A binder to this RelE/ParE family toxin, from a type II toxin-antitoxin system in Cyclobacteriaceae, has to solve two chemical problems at once. The largely helical site offers aromatic and aliphatic side chains to bury, but they lie among charged residues that need either water or a suitable partner. Our binder is a 117-residue nanobody.

The toxin sequence: MKYSLHFIEEARLDIKEAFQWYDSKLPELGNSFLDSLYKSLEVIERNPYQYQIQLRSIRKAVLKRFPYLVIFTIKGQRVIVLGVIHSSRNPTVWKKRT

The starting nanobody: QVQLVESGGGLVQAGDSLRLSCAASGRTGYIYTMGWFRQAPGKERERVASISSLSGSTDYADSVKGRFTISRDNAKRTLYLQMNTLKPEDTAVYYCAADTLFGEDYWGQGTQVTVSS

The predicted pose of the binder on its target:
């Protein structure tokens, strides 16, 4: 089954903010974050159902090497990324986006 | 900082085939999807086909399923659209587009495809 990734505005902002934060710490750290995110997104797009439902239809994937979560839901053949959130953040941040 | 340049458009007869190319350059590393769109005179731009830069999964508009094939050559950073069994309804300016993880959209200048009866 083929899926396509879609991002809500808030998720796009999450990615930009995380990248900018890491890039401000070390020049290559922003790129490393994006590489980790790309790999996680590839796995999600290929088989989103492998991730357990956390709440209602929401699923999460943990980024390798970075303390971030990809929060998403599946609607038909669309994977909708709701957030890319630091794992220490209160879950209400992404629960409000549903 | 992504540049997209389309080529391969032209005038053809109904039933003919045509292959469009889109060369991508610049910072292409955070593109997550690429696609082809088209706009006929007096109509809104519509999506024709898309391909994921992540998994290679493809999607097509119903009007072109079975006739058009989108593909990508990663080594050449080139996106293709193979258009078979062309119809006059396929007449449009075809645009290559790329979407980034940051929500940035990049578009080529477009290439004209004209299909005569």
């Amino acid at each position: 089954m083929k899926y396509s990734l879609h991002f809500i505005e808030e998720a796009r902002l999450d990615i930009k903010e995380a990248f900018q934060w890491y890039d401000s710490k070390l020049p290559e750290l922003g790129n490393s974050f994006l590489d980790s995110l790309y790999k996680s997104l590839e796995v999600i797009e290929r088989n989103p159902y492998q991730y357990q439902i956390q709440l209602r239809s929401i699923r999460k994937a943990v980024l390798k090497r970075f303390p971030y979560l990809v929060i998403f839901t599946i609607k038909g053949q669309r994977v909708i990324v709701l957030g890319v959130i630091h794992s220490s953040r209160n879950p209400t941040v992404w629960k409000k986006r549903t | 900082q992504v540049q997209l340049v389309e080529s391969g458009g032209g005038l053809v007869q109904a039933g003919d085939s045509l292959r469009l190319s889109c060369a991508a350059s610049g910072r292409t590393g955070y593109i997550y999807t690429m696609g082809w769109f088209r706009q006929a005179p007096g109509k809104e731009r519509e999506r024709v086909a898309s391909i994921s830069s992540l998994s290679g999964s493809t999607d097509y508009a119903d009007s072109v399923k079975g006739r058009f094939t989108i593909s990508r050559d990663n080594a050449k950073r080139t996106l293709y659209l193979q258009m078979n069994t062309l119809k006059p309804e396929d007449t449009a300016v075809y645009y290559c587009a790329a979407d980034t993880l940051f929500g940035e959209d990049y578009w080529g200048q477009g290439t004209q495809v004209t299909v005569s009866s």

Every structure and outcome here is computed rather than measured, with each mutation judged by how its predicted interface scores. Residues are numbered sequentially along each chain, not by an antibody scheme.

In the starting model, the backbone of the nanobody's CDR1 loop hydrogen-bonds to the toxin's Tyr38. In CDR2, Ser52 and Ser55 hydrogen-bond to toxin Glu45, while Leu54 rests against toxin Leu5, Tyr38, Leu41 and Glu42. In CDR3, Asp99 forms a salt bridge with toxin Arg12, and Leu101 and Phe102 cover mostly hydrophobic surface. Each mutant is built on the current lead, initially this design, and compared with it.

G29A/S55D, which alters CDR1 and CDR2, scores below the starting design. Ala29 keeps the backbone hydrogen bond to toxin Tyr38. Asp55, however, puts a negative charge beside toxin Glu45, and the hydrogen bonds that both serines made to that glutamate disappear. Repulsion is the likely cause, although the two mutations are not tested separately.

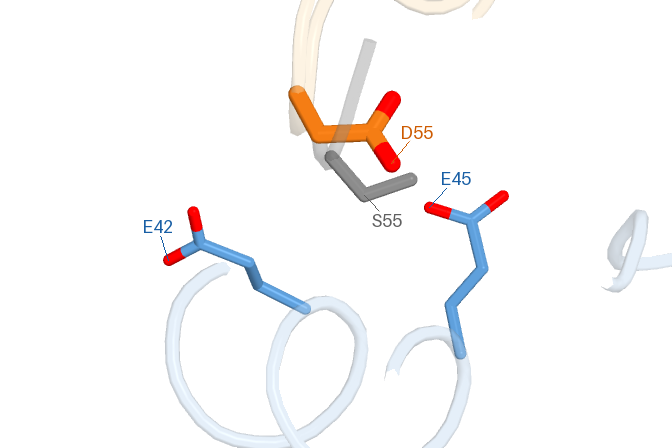
S55D beside toxin Glu42 and Glu45, with the old side chain in gray, the new one in orange and toxin residues in blue. Dashes in these pictures mark polar contacts in a single prediction; some don't hold up in repeat predictions, and the text doesn't count them.

L54F/D99E, in CDR2 and CDR3, leaves the prediction about level. Phe54 covers the same toxin residues as the leucine and also reaches Glu45, while Glu99 preserves the salt bridge to toxin Arg12. Both mutations could be neutral, or their effects could cancel. The pair is not kept.

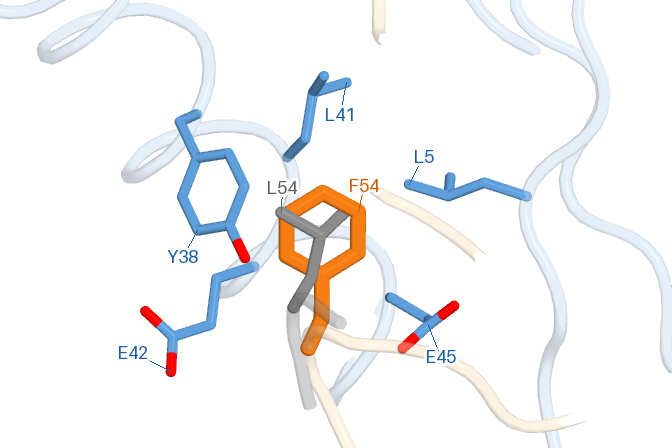
L54F among toxin Leu5, Tyr38, Leu41, Glu42 and Glu45.

For L54Y/L101S, the predicted effect is strongly negative. The nanobody can no longer be placed on the toxin with confidence, so there are no new contacts to read. Leu101 had lain against toxin Phe7 and Tyr38, and a small polar serine is plausibly a poor substitute there, but Tyr54 may share the blame.

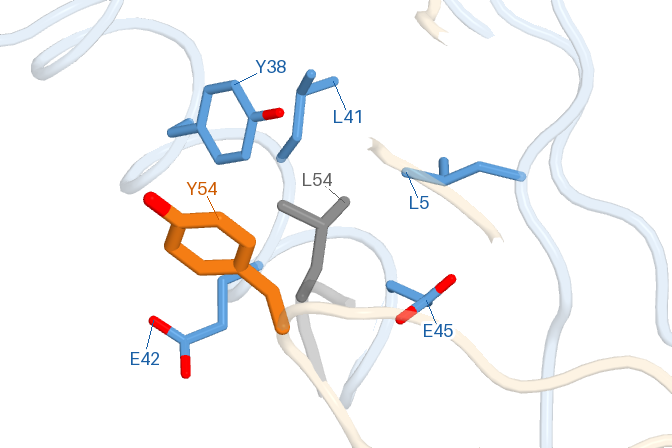
L54Y, laid onto the earlier design's pose, with toxin Leu5, Tyr38, Leu41, Glu42 and Glu45.

G103S, in CDR3, scores about the same as the current lead. The glycine only grazed toxin Arg12, whereas serine settles against it. Elsewhere, nanobody Tyr30 gains a hydrogen bond to toxin Asn31, and nanobody Ser57 meets toxin Lys2. These additions bring no clear benefit, and the glycine stays.

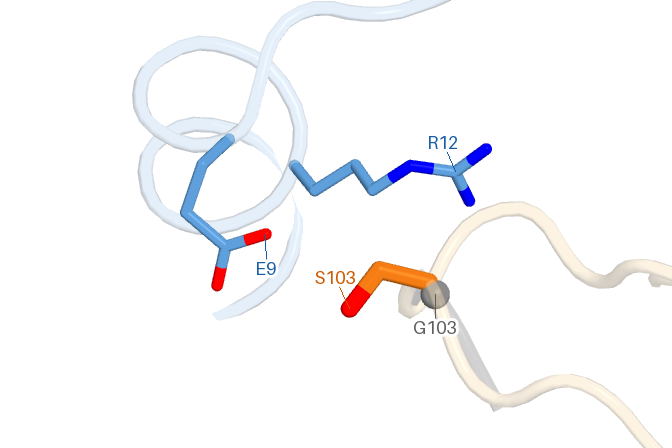
G103S with toxin Glu9 and Arg12.

L101T is predicted to bind much more weakly. With this single CDR3 change, the model finds no reliable arrangement of the complex. Threonine is shorter and more polar than leucine and branches closer to the backbone, so it probably cannot fill the space by toxin Phe7 and Tyr38. That also makes Ser101 a stronger suspect in the earlier double mutant.

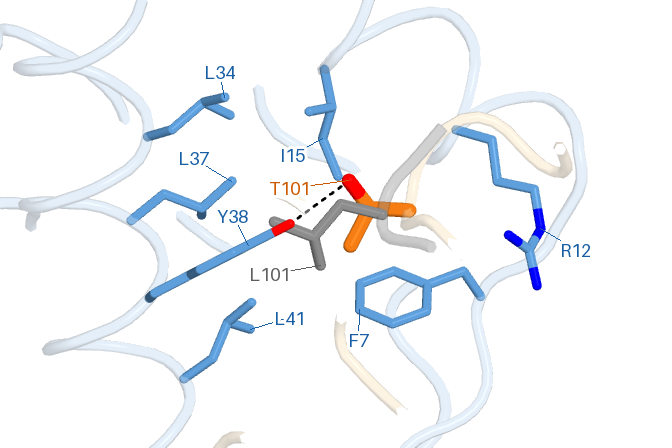
L101T with toxin Phe7, Arg12, Ile15, Leu34, Leu37, Tyr38 and Leu41.

D99E on its own comes out ahead in the prediction and becomes the current lead. Both acids form a salt bridge with toxin Arg12, but glutamate's extra methylene may let the charges meet more comfortably. Since L54F/D99E was only level with the start, Phe54 appears to have cancelled this gain.

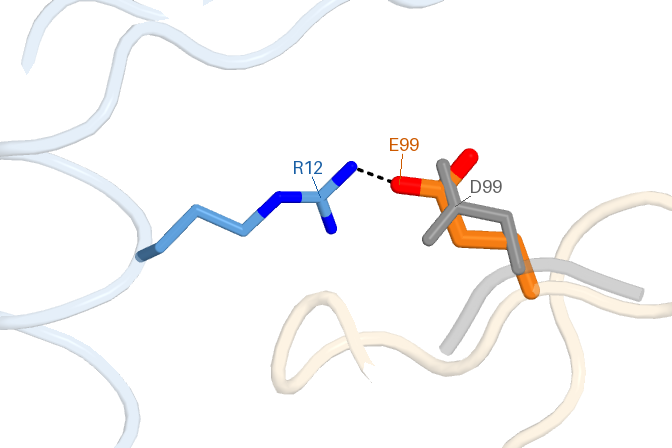
D99E and toxin Arg12.

Adding G103R to the new lead sends it far behind in the prediction. No trustworthy binding geometry emerges, so any explanation is an inference. Nanobody position 103 lies next to toxin Arg12, and an arginine there would bring two positive charges close together.

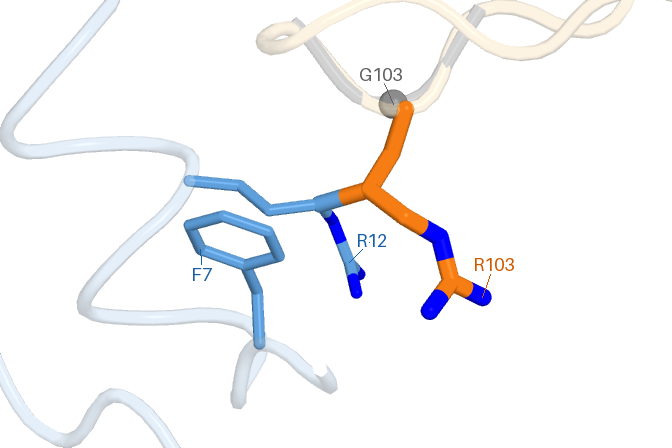
G103R with toxin Phe7 and Arg12.

The CDR2 mutant L54M scores below the current lead. In that lead, Leu54 touches toxin Leu5, Tyr38, Leu41, Glu42 and Glu45, and methionine keeps all of these except Glu45. Its flexible, unbranched chain may fit less snugly, or cost more to hold still. Leucine is retained.

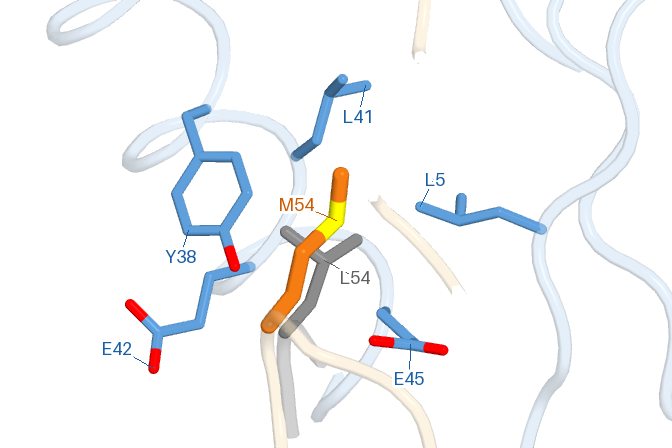
L54M among toxin Leu5, Tyr38, Leu41, Glu42 and Glu45.

G103S returns, now alongside Glu99, and this time the predicted effect is negative. Serine again leans on toxin Arg12, but nanobody Thr58 loses a hydrogen bond to toxin Lys2, and Phe102 loses contact with toxin Ile15. A mutation that is neutral in one background can be costly in another, perhaps because the loop sits differently.

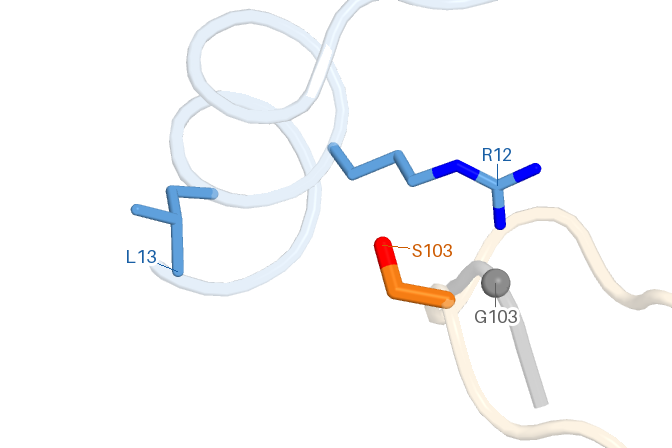
G103S with toxin Arg12 and Leu13.

G103F is predicted to bind more tightly. Where glycine offered almost nothing, the ring spreads across toxin Phe7, Arg12, Ile15 and Lys16. Arginine and lysine have long hydrocarbon stems, so this patch can be greasier than its charges suggest. Phenylalanine plausibly suits it by supplying the bulk that serine lacks without arginine's charge.

Other contacts shift as well. Nanobody Phe102 gives up toxin Ile15 and Lys16, and Thr58 loses its bond to toxin Lys2. Nanobody Tyr30 now lies against toxin Asp35, hydrogen-bonding to it and to the backbone of Asn31. The current lead becomes D99E/G103F.

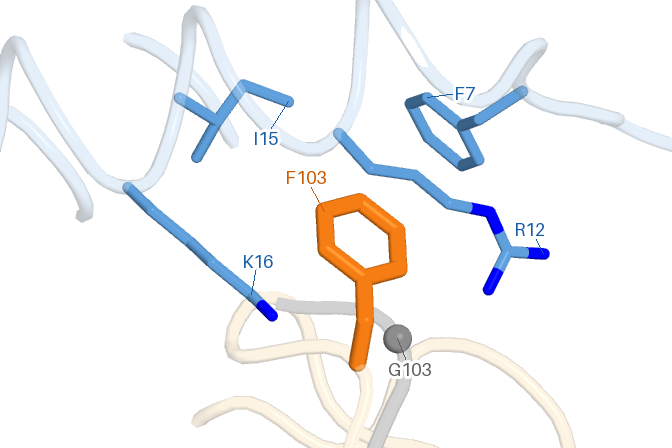
G103F with toxin Phe7, Arg12, Ile15 and Lys16.

I31L, a swap between isomers in CDR1, scores far below the current lead. Its backbone hydrogen bond to toxin Tyr38 survives, so the local contact does not explain the drop. Farther away, Glu99 loses its salt bridge to toxin Arg12, Tyr30 its packing against toxin Asp35, and Ser57 its bond to the backbone of toxin Tyr3, although Thr58 gains a bond to toxin Lys2. Ile31 may help hold the nanobody's loops in shape.

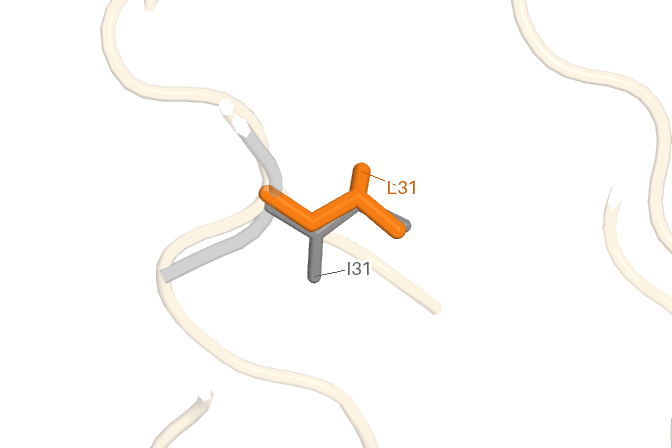
I31L, with no toxin residue near enough to be drawn.

With F102L, in CDR3, the predicted effect is positive. Leucine touches toxin Phe19 and Leu34, just as the ring did. Elsewhere, the hydrogen bonds from Tyr30 to toxin Asp35 and from Ile31 to toxin Tyr38 vanish, as does Leu54's contact with toxin Leu5, so the contacts do not account for the gain. Perhaps a smaller residue fits more easily beside Phe103. The current lead is now D99E/F102L/G103F.

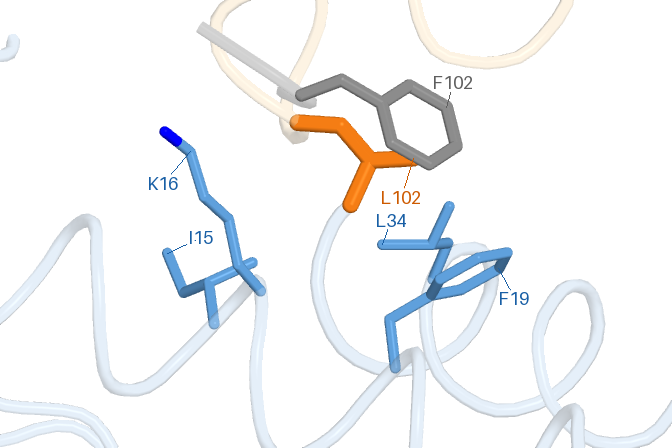
F102L with toxin Ile15, Lys16, Phe19 and Leu34.

T33R makes no appreciable difference to the prediction. This CDR1 threonine has no consistent contact with the toxin, and even the long arginine only brushes toxin Leu5. The position seems to contribute little directly, and the mutation is not carried forward.

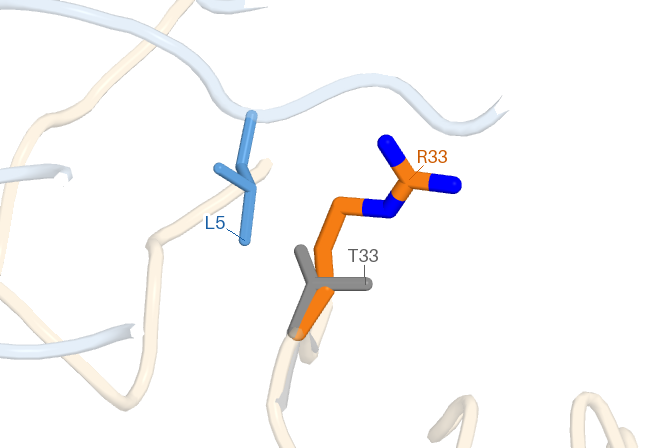
T33R and toxin Leu5.

L101Y comes out far behind in the prediction. Tyrosine meets toxin Tyr38 and Leu41, as Leu101 does in the current lead, but in CDR2 Ser53 loses its backbone hydrogen bond to toxin Tyr38 and Ser57 parts from toxin Lys2. The larger ring may nudge the nanobody out of position. Together with the threonine result, this suggests a space closely matched to leucine.

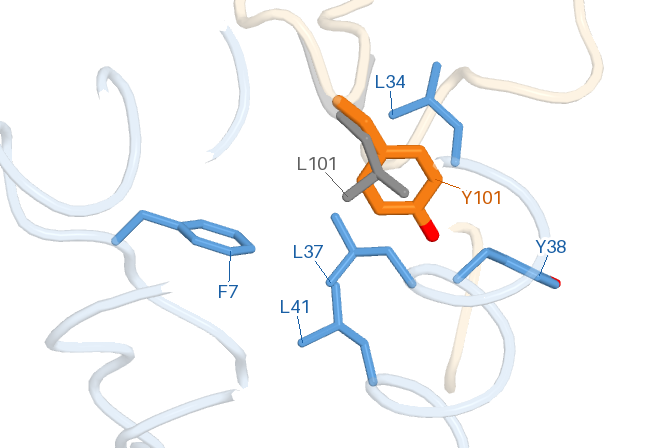
L101Y with toxin Phe7, Leu34, Leu37, Tyr38 and Leu41.

The double mutant R27Q/S55D is predicted to bind far more weakly. In CDR1, Gln27 loses the arginine's glancing contact with toxin Asn31. Asp55 still lies against toxin Glu45, but it trades hydrogen bonds for a meeting of like charges and no longer touches toxin Arg46. S55D is again not isolated, yet both mutants carrying it show this mismatch and both fall behind.

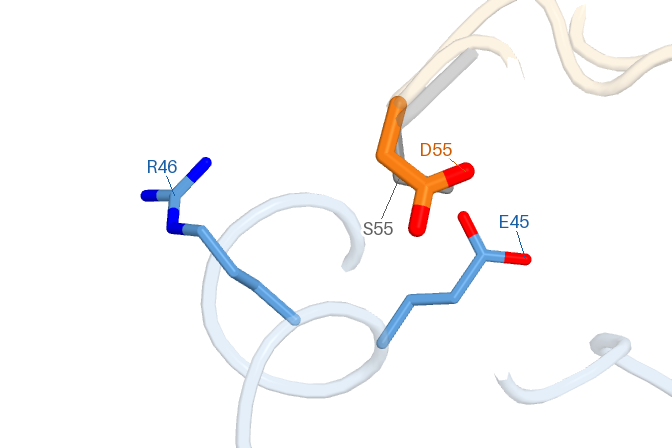
S55D beside toxin Glu45 and Arg46.

G29E/Y30F, changing neighbors in CDR1, scores above the current lead and is kept. Glu29, like the glycine, only skims toxin Tyr38. Tyr30 had been resting on toxin Leu34 alone, while Phe30 lies along Asn31, Leu34 and Asp35. Shedding a hydroxyl that no longer bonded to the toxin may let the ring sit closer to the helix, though the credit belongs to the pair.

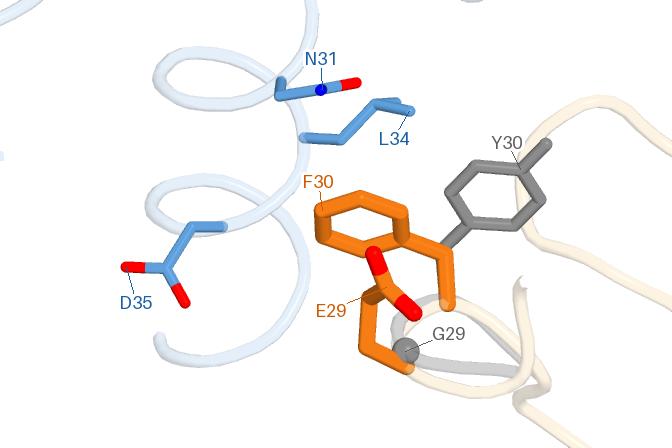
G29E/Y30F with toxin Asn31, Leu34 and Asp35.

The best design overall is G29E/Y30F/D99E/F102L/G103F. It scores far above the starting nanobody, and its interface is predicted with confidence.

Its sequence: QVQLVESGGGLVQAGDSLRLSCAASGRTEFIYTMGWFRQAPGKERERVASISSLSGSTDYADSVKGRFTISRDNAKRTLYLQMNTLKPEDTAVYYCAAETLLFEDYWGQGTQVTVSS

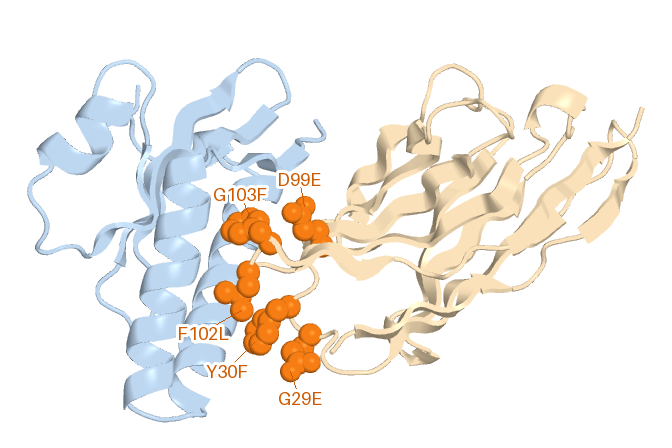
The whole final complex, with the toxin in pale blue, the nanobody in pale orange and side chains that differ from the start as orange spheres.

Against this toxin, the predictions favor a well-fitted hydrophobic center. In CDR3, that means leucine at 101 against toxin Leu37, Tyr38 and Leu41, leucine at 102 against Phe19 and Leu34, and phenylalanine at 103 across Phe7, Arg12, Ile15 and Lys16. Leucine is also preferred at nanobody position 54, by toxin Tyr38 and Leu41. Phenylalanine at 30, tested only together with Glu29, extends the packing along the helix.

Around that center, the models favor matched polar partners: an acid at nanobody position 99, preferably glutamate, for toxin Arg12, and small neutral hydrogen-bond donors at 52 and 55 for toxin Glu45. They argue against a negative charge at 55, a positive charge at 103, and either a smaller polar residue or a bulky aromatic one at 101. They also favor keeping isoleucine at 31, where even a change in branching appears to disturb contacts across the interface.